# A minibinder on the helical face of VapC

The binder covers a patch of the bacterial ribonuclease VapC formed mainly by two neighbouring helices and a short loop. Nonpolar side chains and serines occupy the middle of this surface, and charged residues, mostly aspartates, line its edges.

Target sequence: MTPDVNVLVAAFRPDHPRHLPARAWLDDAVIQAASGRASLMLLGTVVTGFLRISTNSKIFRETDPLQDLIDFVDSLLSCPGLQFQSQGATWANLRQVCLTQQASGNLITDAWIAAMVVQSGETLCTFDRDFTRLLPPGQLHLLKP

Starting binder, 73 residues: QSLLDFESPEDPLAVLEFAFGLLRRFRRRGRLTPALERQVDAFIESVREIFARDPTPEDRAELRRRAAEIAAQ

The two are predicted to dock like this:
């Protein structure tokens, strides 16, 4: 299992409209990883996106202090069975995803995440329906608001 | 929201968020001594070890007690 940026943002912010479904998924994923029942992975690109979005005053009126965001990531990575993936997608996988789905603009960022998800064999958890175009159904978990 | 809000720590994330939050508060207030930092780090390691195996009610009660002791500093 691996969360997308929008899941981490929603799970972190108690006032987020989608906080409850995102936090519930994350808490269950942490429990499954701790018991060895499933793999839970943080993608380096997703963690970077979480920090970037959460500190952006053009997105949030009340941005979060960087140290609070770092403490959240440190808490996740301190949970038993959590893994951090620092390696990006291969060019071959990114190229294939981009060409197959005719990715452009903001979809290129999603294509990078999709290529990493395919490469890792993980299941992506996201609110973003655009991943239905980028991932096999068996590697996508769409959260509903 | 205080440490007492997780009177039944069901997952390690909530407990670890609290522990890192304590380090941040002590650091910001200039109260983070090397001894206090080691105490919080040892607590974090205990959480990791306990949740790597299925926690007993006694394990959870001990974690709550130790968290309260650290928070009272």
């Amino acid at each position: 299992m691996t969360p997308d940026v929008n899941v981490l943002v929603a799970a972190f912010r108690p006032d987020h409209p989608r906080h409850l479904p995102a936090r519930a998924w994350l808490d269950d994923a942490v429990i499954q990883a701790a018991s060895g029942r499933a793999s839970l992975m943080l993608l380096g690109t997703v963690v970077t996106g979480f920090l970037r979005i959460s500190t952006n005053s053009k997105i949030f009126r009340e941005t979060d202090p960087l140290q609070d965001l770092i403490d959240f990531v440190d808490s996740l990575l301190s949970c038993p069975g959590l893994q951090f993936q620092s390696q990006g997608a291969t060019w071959a996988n990114l190229r294939q995803v981009c060409l197959t789905q005719q990715a452009s603009g903001n979809l290129i960022t999603d294509a990078w995440i999709a290529a990493m998800v395919v490469q890792s064999g993980e299941t992506l958890c996201t609110f973003d329906r655009d991943f239905t175009r980028l991932l096999p159904p068996g590697q996508l978990h769409l959260l509903k608001p | 929201q205080s440490l007492l809000d997780f009177e039944s720590p069901e997952d390690p994330l909530a407990v670890l968020e609290f522990a890192f939050g304590l380090l941040r508060r002590f650091r910001r207030r200039g109260r983070l001594t090397p001894a206090l930092e080691r105490q919080v780090d040892a607590f974090i390691e205990s959480v990791r070890e306990i949740f790597a195996r299925d926690p007993t009610p006694e394990d959870r009660a001990e974690l709550r007690r130790r968290a309260a002791e650290i928070a009272a500093q």

All structures and binding effects here come from a model's assessment of the interface, not from measurement. Each design is made from, and compared with, the best one so far, called the template.

## The two helices at the interface

In the starting binder, helix 1 presents P12, L13, L16, E17, F20 and R24 to the target. Helix 2 adds R48, F51 and A52, near target S78 and P80.

The first design carries R48I and underperforms in silico. Binder R48 rests against target S78 and hydrogen-bonds to its backbone. An isoleucine side chain cannot make that bond, which may explain the loss, although the variant has no reliable pose to check.

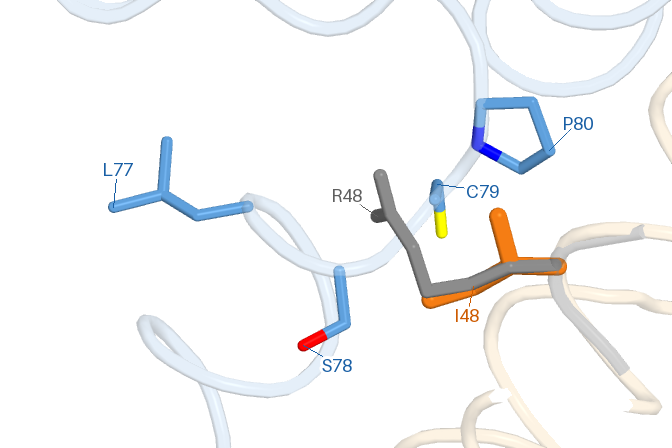
R48I overlaid on the template's pose near target S78, C79 and P80, with the old side chain gray, the new one orange and target residues blue. These views use one predicted model apiece and draw its polar contacts as dashes; a bond that most other predictions lack is treated as absent in the text.

With L16V, E17V and R24H together, the modelled interaction gets weaker. In the template, binder L16 lies against target S75, S78 and C79, while E17 forms a salt bridge with target R23, and R24 with target D68 and D71. The mutations shorten all three side chains and largely remove two charges. The new pose is uncertain, and no single mutation can be blamed.

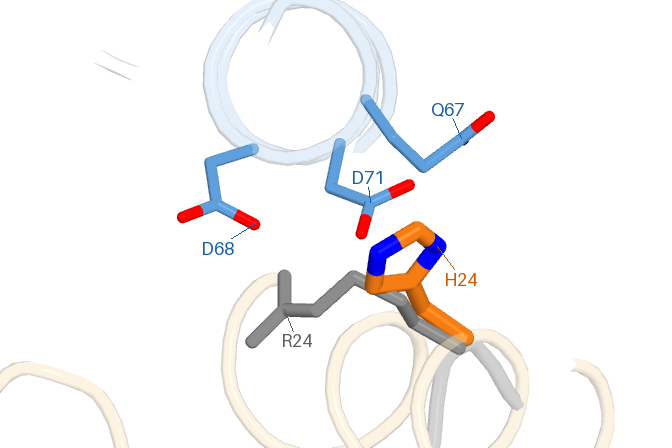
R24H overlaid on the template's pose, beside target Q67, D68 and D71.

L13Y is expected to hurt. Binder L13 sits in the nonpolar middle of the site, among target L26, V30, S75, L76 and C79. A larger ring with a polar tip plausibly fits less well there, but the model cannot place this variant with confidence.

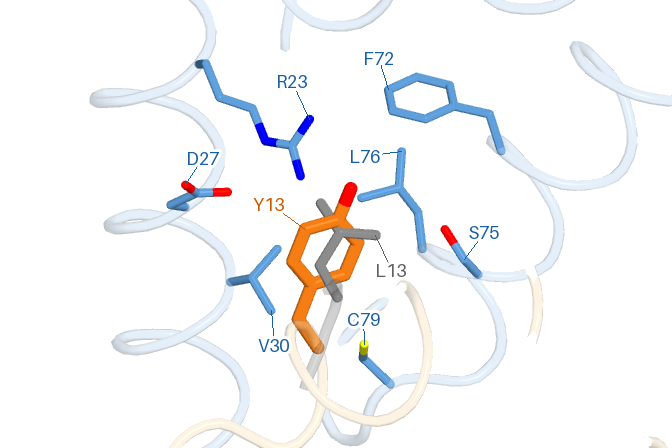
L13Y among target R23, D27, V30, F72 and L76.

On mutation F20W, the modelled interface deteriorates. Binder F20 lies along a target helix, over D71, D74 and S75. Tryptophan may be too broad for that spot, though its contacts remain unresolved.

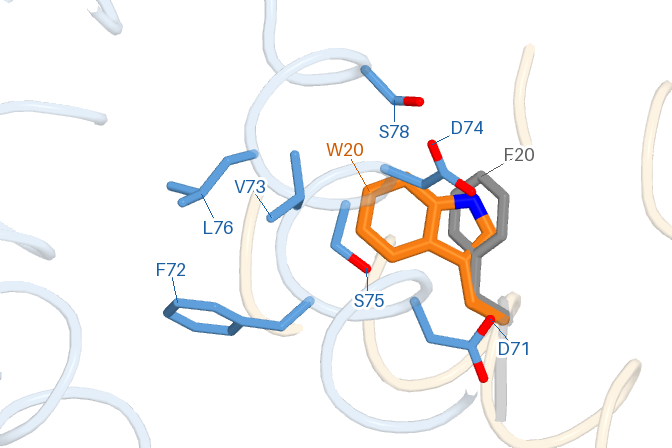
F20W superimposed on the template's pose, near target D71, D74 and S75.

F20K, at the same position, is inferior by the score. A positive charge might seem suited to target D71 and D74, but lysine presumably fails to replace the flat packing surface of the ring. No trustworthy pose is available to confirm this.

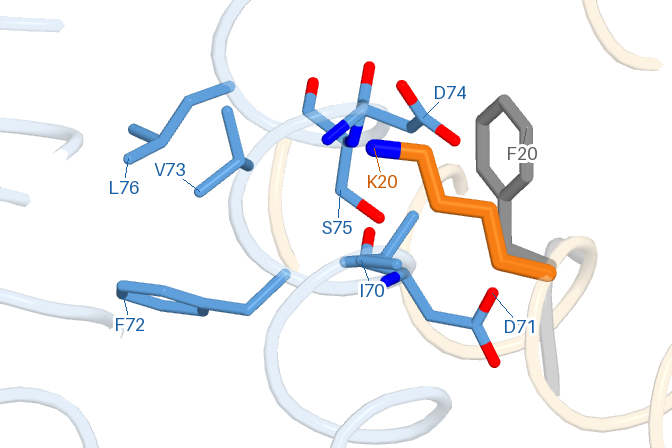
F20K superimposed on the template's pose, near target D71, D74 and S75.

L16F leaves the modelled interaction about the same. Binder L16 touches target S75, S78 and C79 and has a backbone hydrogen bond to S75. Phenylalanine might preserve similar contacts, but its placement is uncertain. The starting binder remains the template.

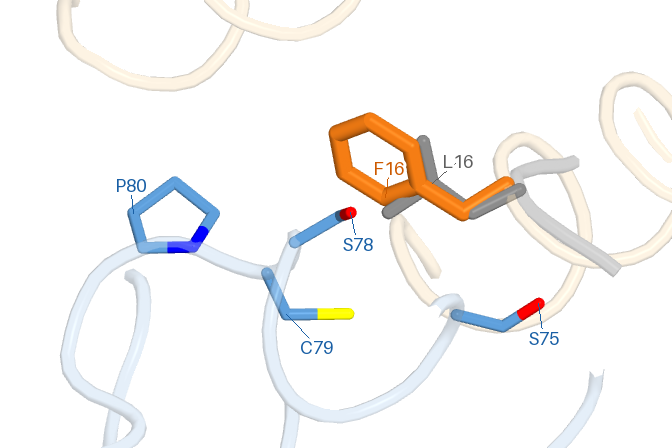
L16F beside target S75, S78, C79 and P80.

The R48W design outperforms the template in silico and replaces it. Where arginine reached only target S78, tryptophan also lies against target V30, A34, C79 and P80. It keeps the hydrogen bond to the S78 backbone and adds another to that residue. The indole probably suits this spot because it combines a broad nonpolar face with a hydrogen-bond donor.

Helix 1 adjusts too. Binder P12 moves from target V30 and C79 to I31, and binder L13 leaves C79. Binder F20 gains target S78, and binder D11 forms a salt bridge with target R23.

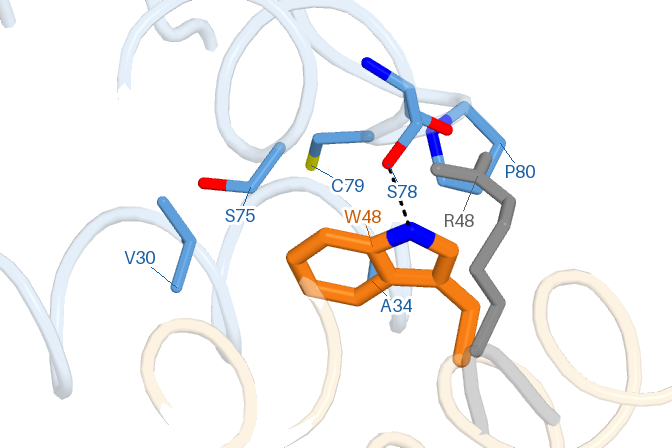
R48W with the old binder overlaid on the new pose, among target V30, A34, S78, C79 and P80.

## The rim of the interface

With R24E, the modelled interaction gets much weaker. Binder R24 touches target Q67 and pairs with target D71. The variant's pose is unreliable, but the likely cause is that glutamate turns attraction into repulsion at this acidic edge.

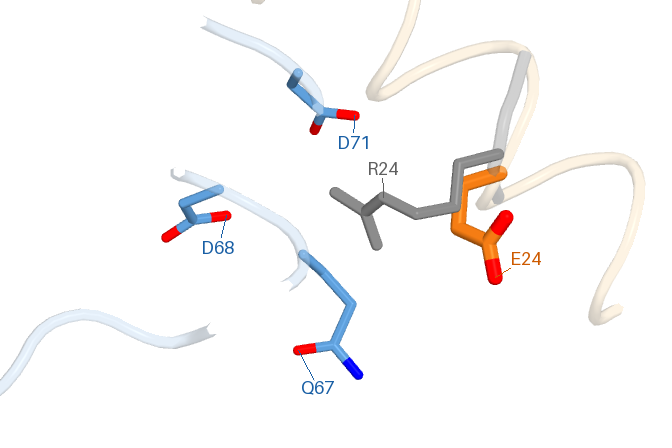
R24E overlaid on the template's pose, facing target Q67, D68 and D71.

F51N is expected to hurt badly. In this template, binder F51 only grazes target I31, and the variant cannot be placed confidently, so the contacts do not explain the loss. One possibility is that the ring supports the binder's own helix packing, which a small polar residue would do poorly.

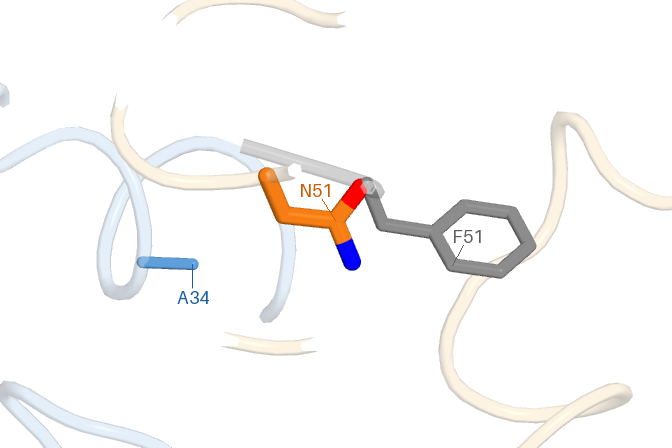
F51N near target A34.

D11S greatly improves the modelled interface and is carried forward. Binder D11, in the loop just before helix 1, pairs with target R23 but also sits close to the like charge of target D27. Serine gives up the salt bridge and hydrogen-bonds to D27 instead. Replacing that repulsion with a hydrogen bond appears to be worth more than the lost ion pair.

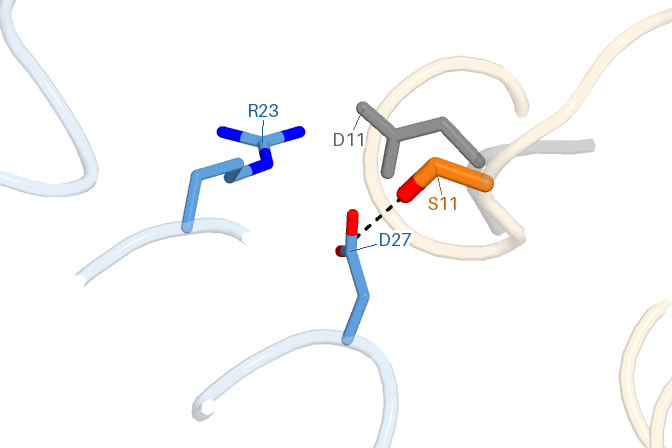
D11S beside target R23 and D27.

The next design, P12D, is far inferior by the score. Binder P12 starts helix 1 against target I31, whereas aspartate only brushes target D27 and I31. Target S75 loses its contact with binder L13 and its backbone hydrogen bonds with binder L16 and E17. A new salt bridge from binder D54 to target R37 does not compensate. Returning negative charge to the vicinity of D27, while removing a nonpolar contact, may unseat the helix.

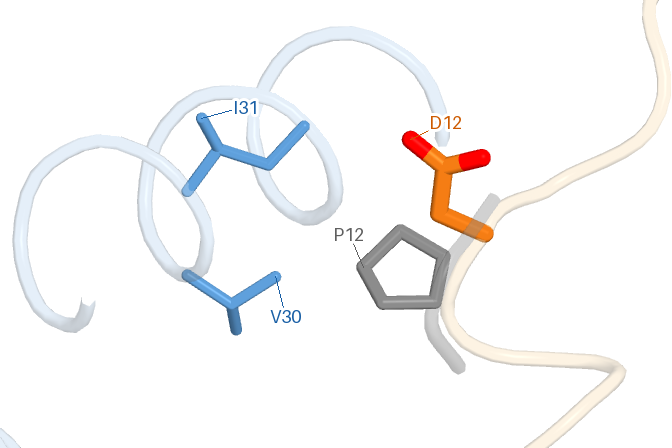
P12D next to target V30 and I31.

S11N underperforms in silico. Like serine, the asparagine hydrogen-bonds to target D27, and it adds packing there and a hydrogen bond to target R23. These contacts do not account for the decline. Serine's small size, or its aptitude for capping the start of a helix, may matter more than extra bonds, and the template keeps S11.

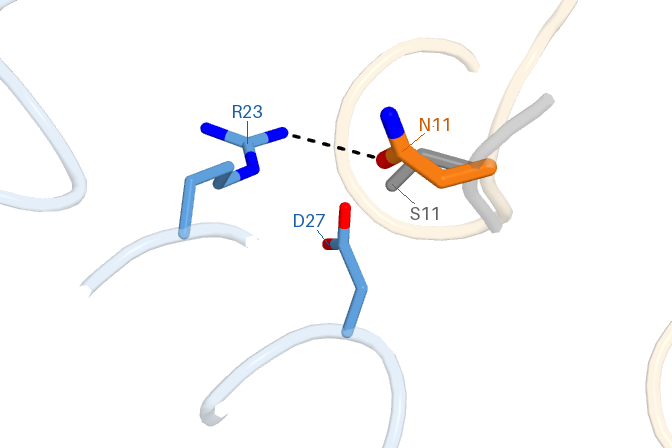
S11N with target R23 and D27.

## The central face of helix 1

F20R makes no appreciable difference in silico and is not retained. Arginine still lies over target D71 and D74 and hydrogen-bonds to target S75, but lacks the ring's contact with target S78. Binder L16 and E17 lose their backbone hydrogen bonds to S75, and E17 leaves target F72, so gains and losses may cancel. The flat guanidinium group could mimic a ring better than lysine does, although lysine was tried on a different template.

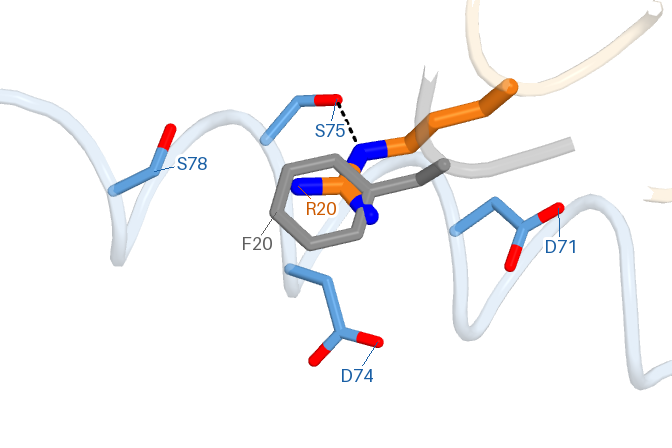
F20R over target D71, D74, S75 and S78.

When L13F, F20Y and W48R are combined, the modelled interface deteriorates sharply. Binder F13 adds target R23, F72 and C79 to the leucine's contacts, and binder Y20 hydrogen-bonds to target S78. However, binder R48 reaches only S78, and binder S11 loses its bond to target D27. Losing tryptophan is a reasonable suspect given the earlier R48W result, but this design cannot separate the three effects.

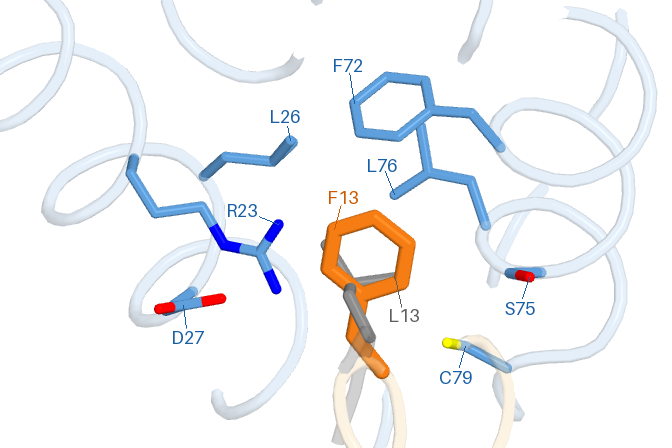
L13F among target R23, L26, F72, S75, L76 and C79.

L16F, now on the template carrying S11 and W48, makes the modelled interaction much weaker. Phenylalanine still touches target S75, but the backbone hydrogen bonds of binder residues 16 and 17 to that serine disappear. Binder L13 also loses S75, and binder E17 loses target F72. The same mutation was neutral in the starting binder, so this template may leave less room for a ring, perhaps because W48 fills nearby space. A result on one template need not transfer to another.

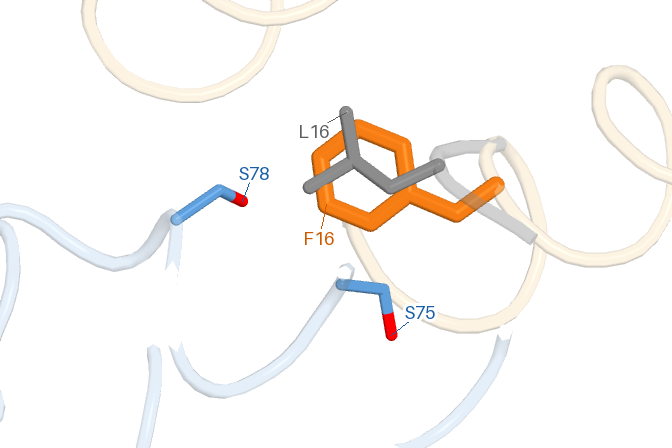
L16F beside target S75 and S78.

## The first turn of helix 1 and the loops

A14P is expected to help, and it joins the template. Alanine and proline both make only glancing contact with target R23, but binder S11 now nestles against target D27, and binder L13 reaches R23. The benefit is therefore probably indirect. Proline is often tolerated in the first turn of a helix, where its rigidity may position its neighbours.

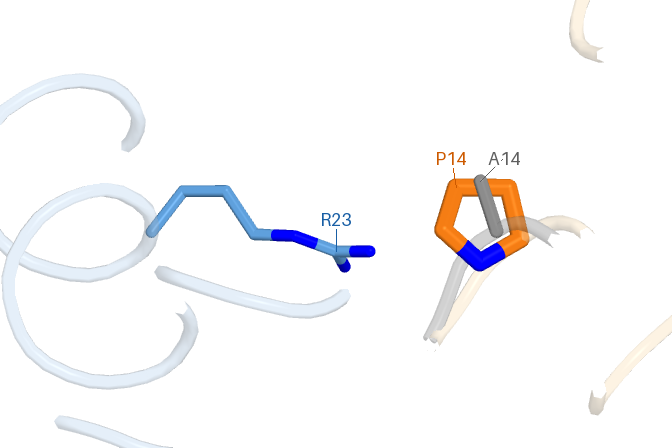
A14P near target R23.

The design combining P9I, E10V and D54G is superior by the score and becomes the template. All three positions lie in binder loops and previously had no stable contact with the target. Afterwards, only V10 skims target I31, so the contacts offer little explanation. Reduced negative charge or altered loop flexibility could contribute, but no single mutation can be credited.

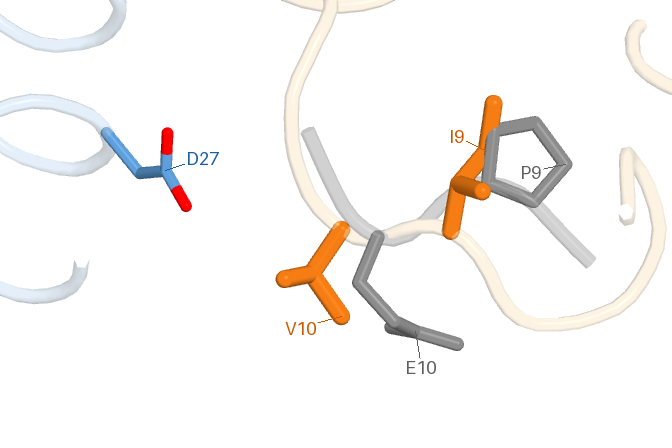
E10V and P9I near target D27.

## The whole interface

The best design overall carries P9I, E10V, D11S, A14P, R48W and D54G. It far outperforms the starting binder in silico, and its interface is predicted with confidence.

Final sequence: QSLLDFESIVSPLPVLEFAFGLLRRFRRRGRLTPALERQVDAFIESVWEIFARGPTPEDRAELRRRAAEIAAQ

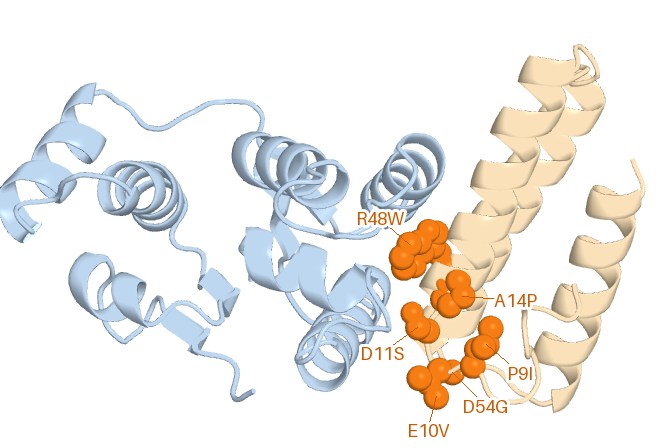
The final complex, with the target pale blue, the binder pale orange and side chains that differ from the start as orange spheres.

The predictions favor tryptophan at binder position 48, spanning target V30, A34, C79 and P80 while hydrogen-bonding to S78. Along helix 1, they favor P12 against target V30 and I31, leucines at 13 and 16 around target S75, and phenylalanine at 20, where arginine does about as well. At the acidic edges, they favor a small neutral hydrogen-bond donor at 11 facing target D27, and arginine at 24 facing target D71. Binder P14 and F51 are also preferred, despite little direct contact.

The predictions argue against acidic side chains at binder positions 11, 12 and 24, and against tryptophan or lysine at 20. They also disfavor tyrosine at 13 and, once S11 and W48 are present, phenylalanine at 16.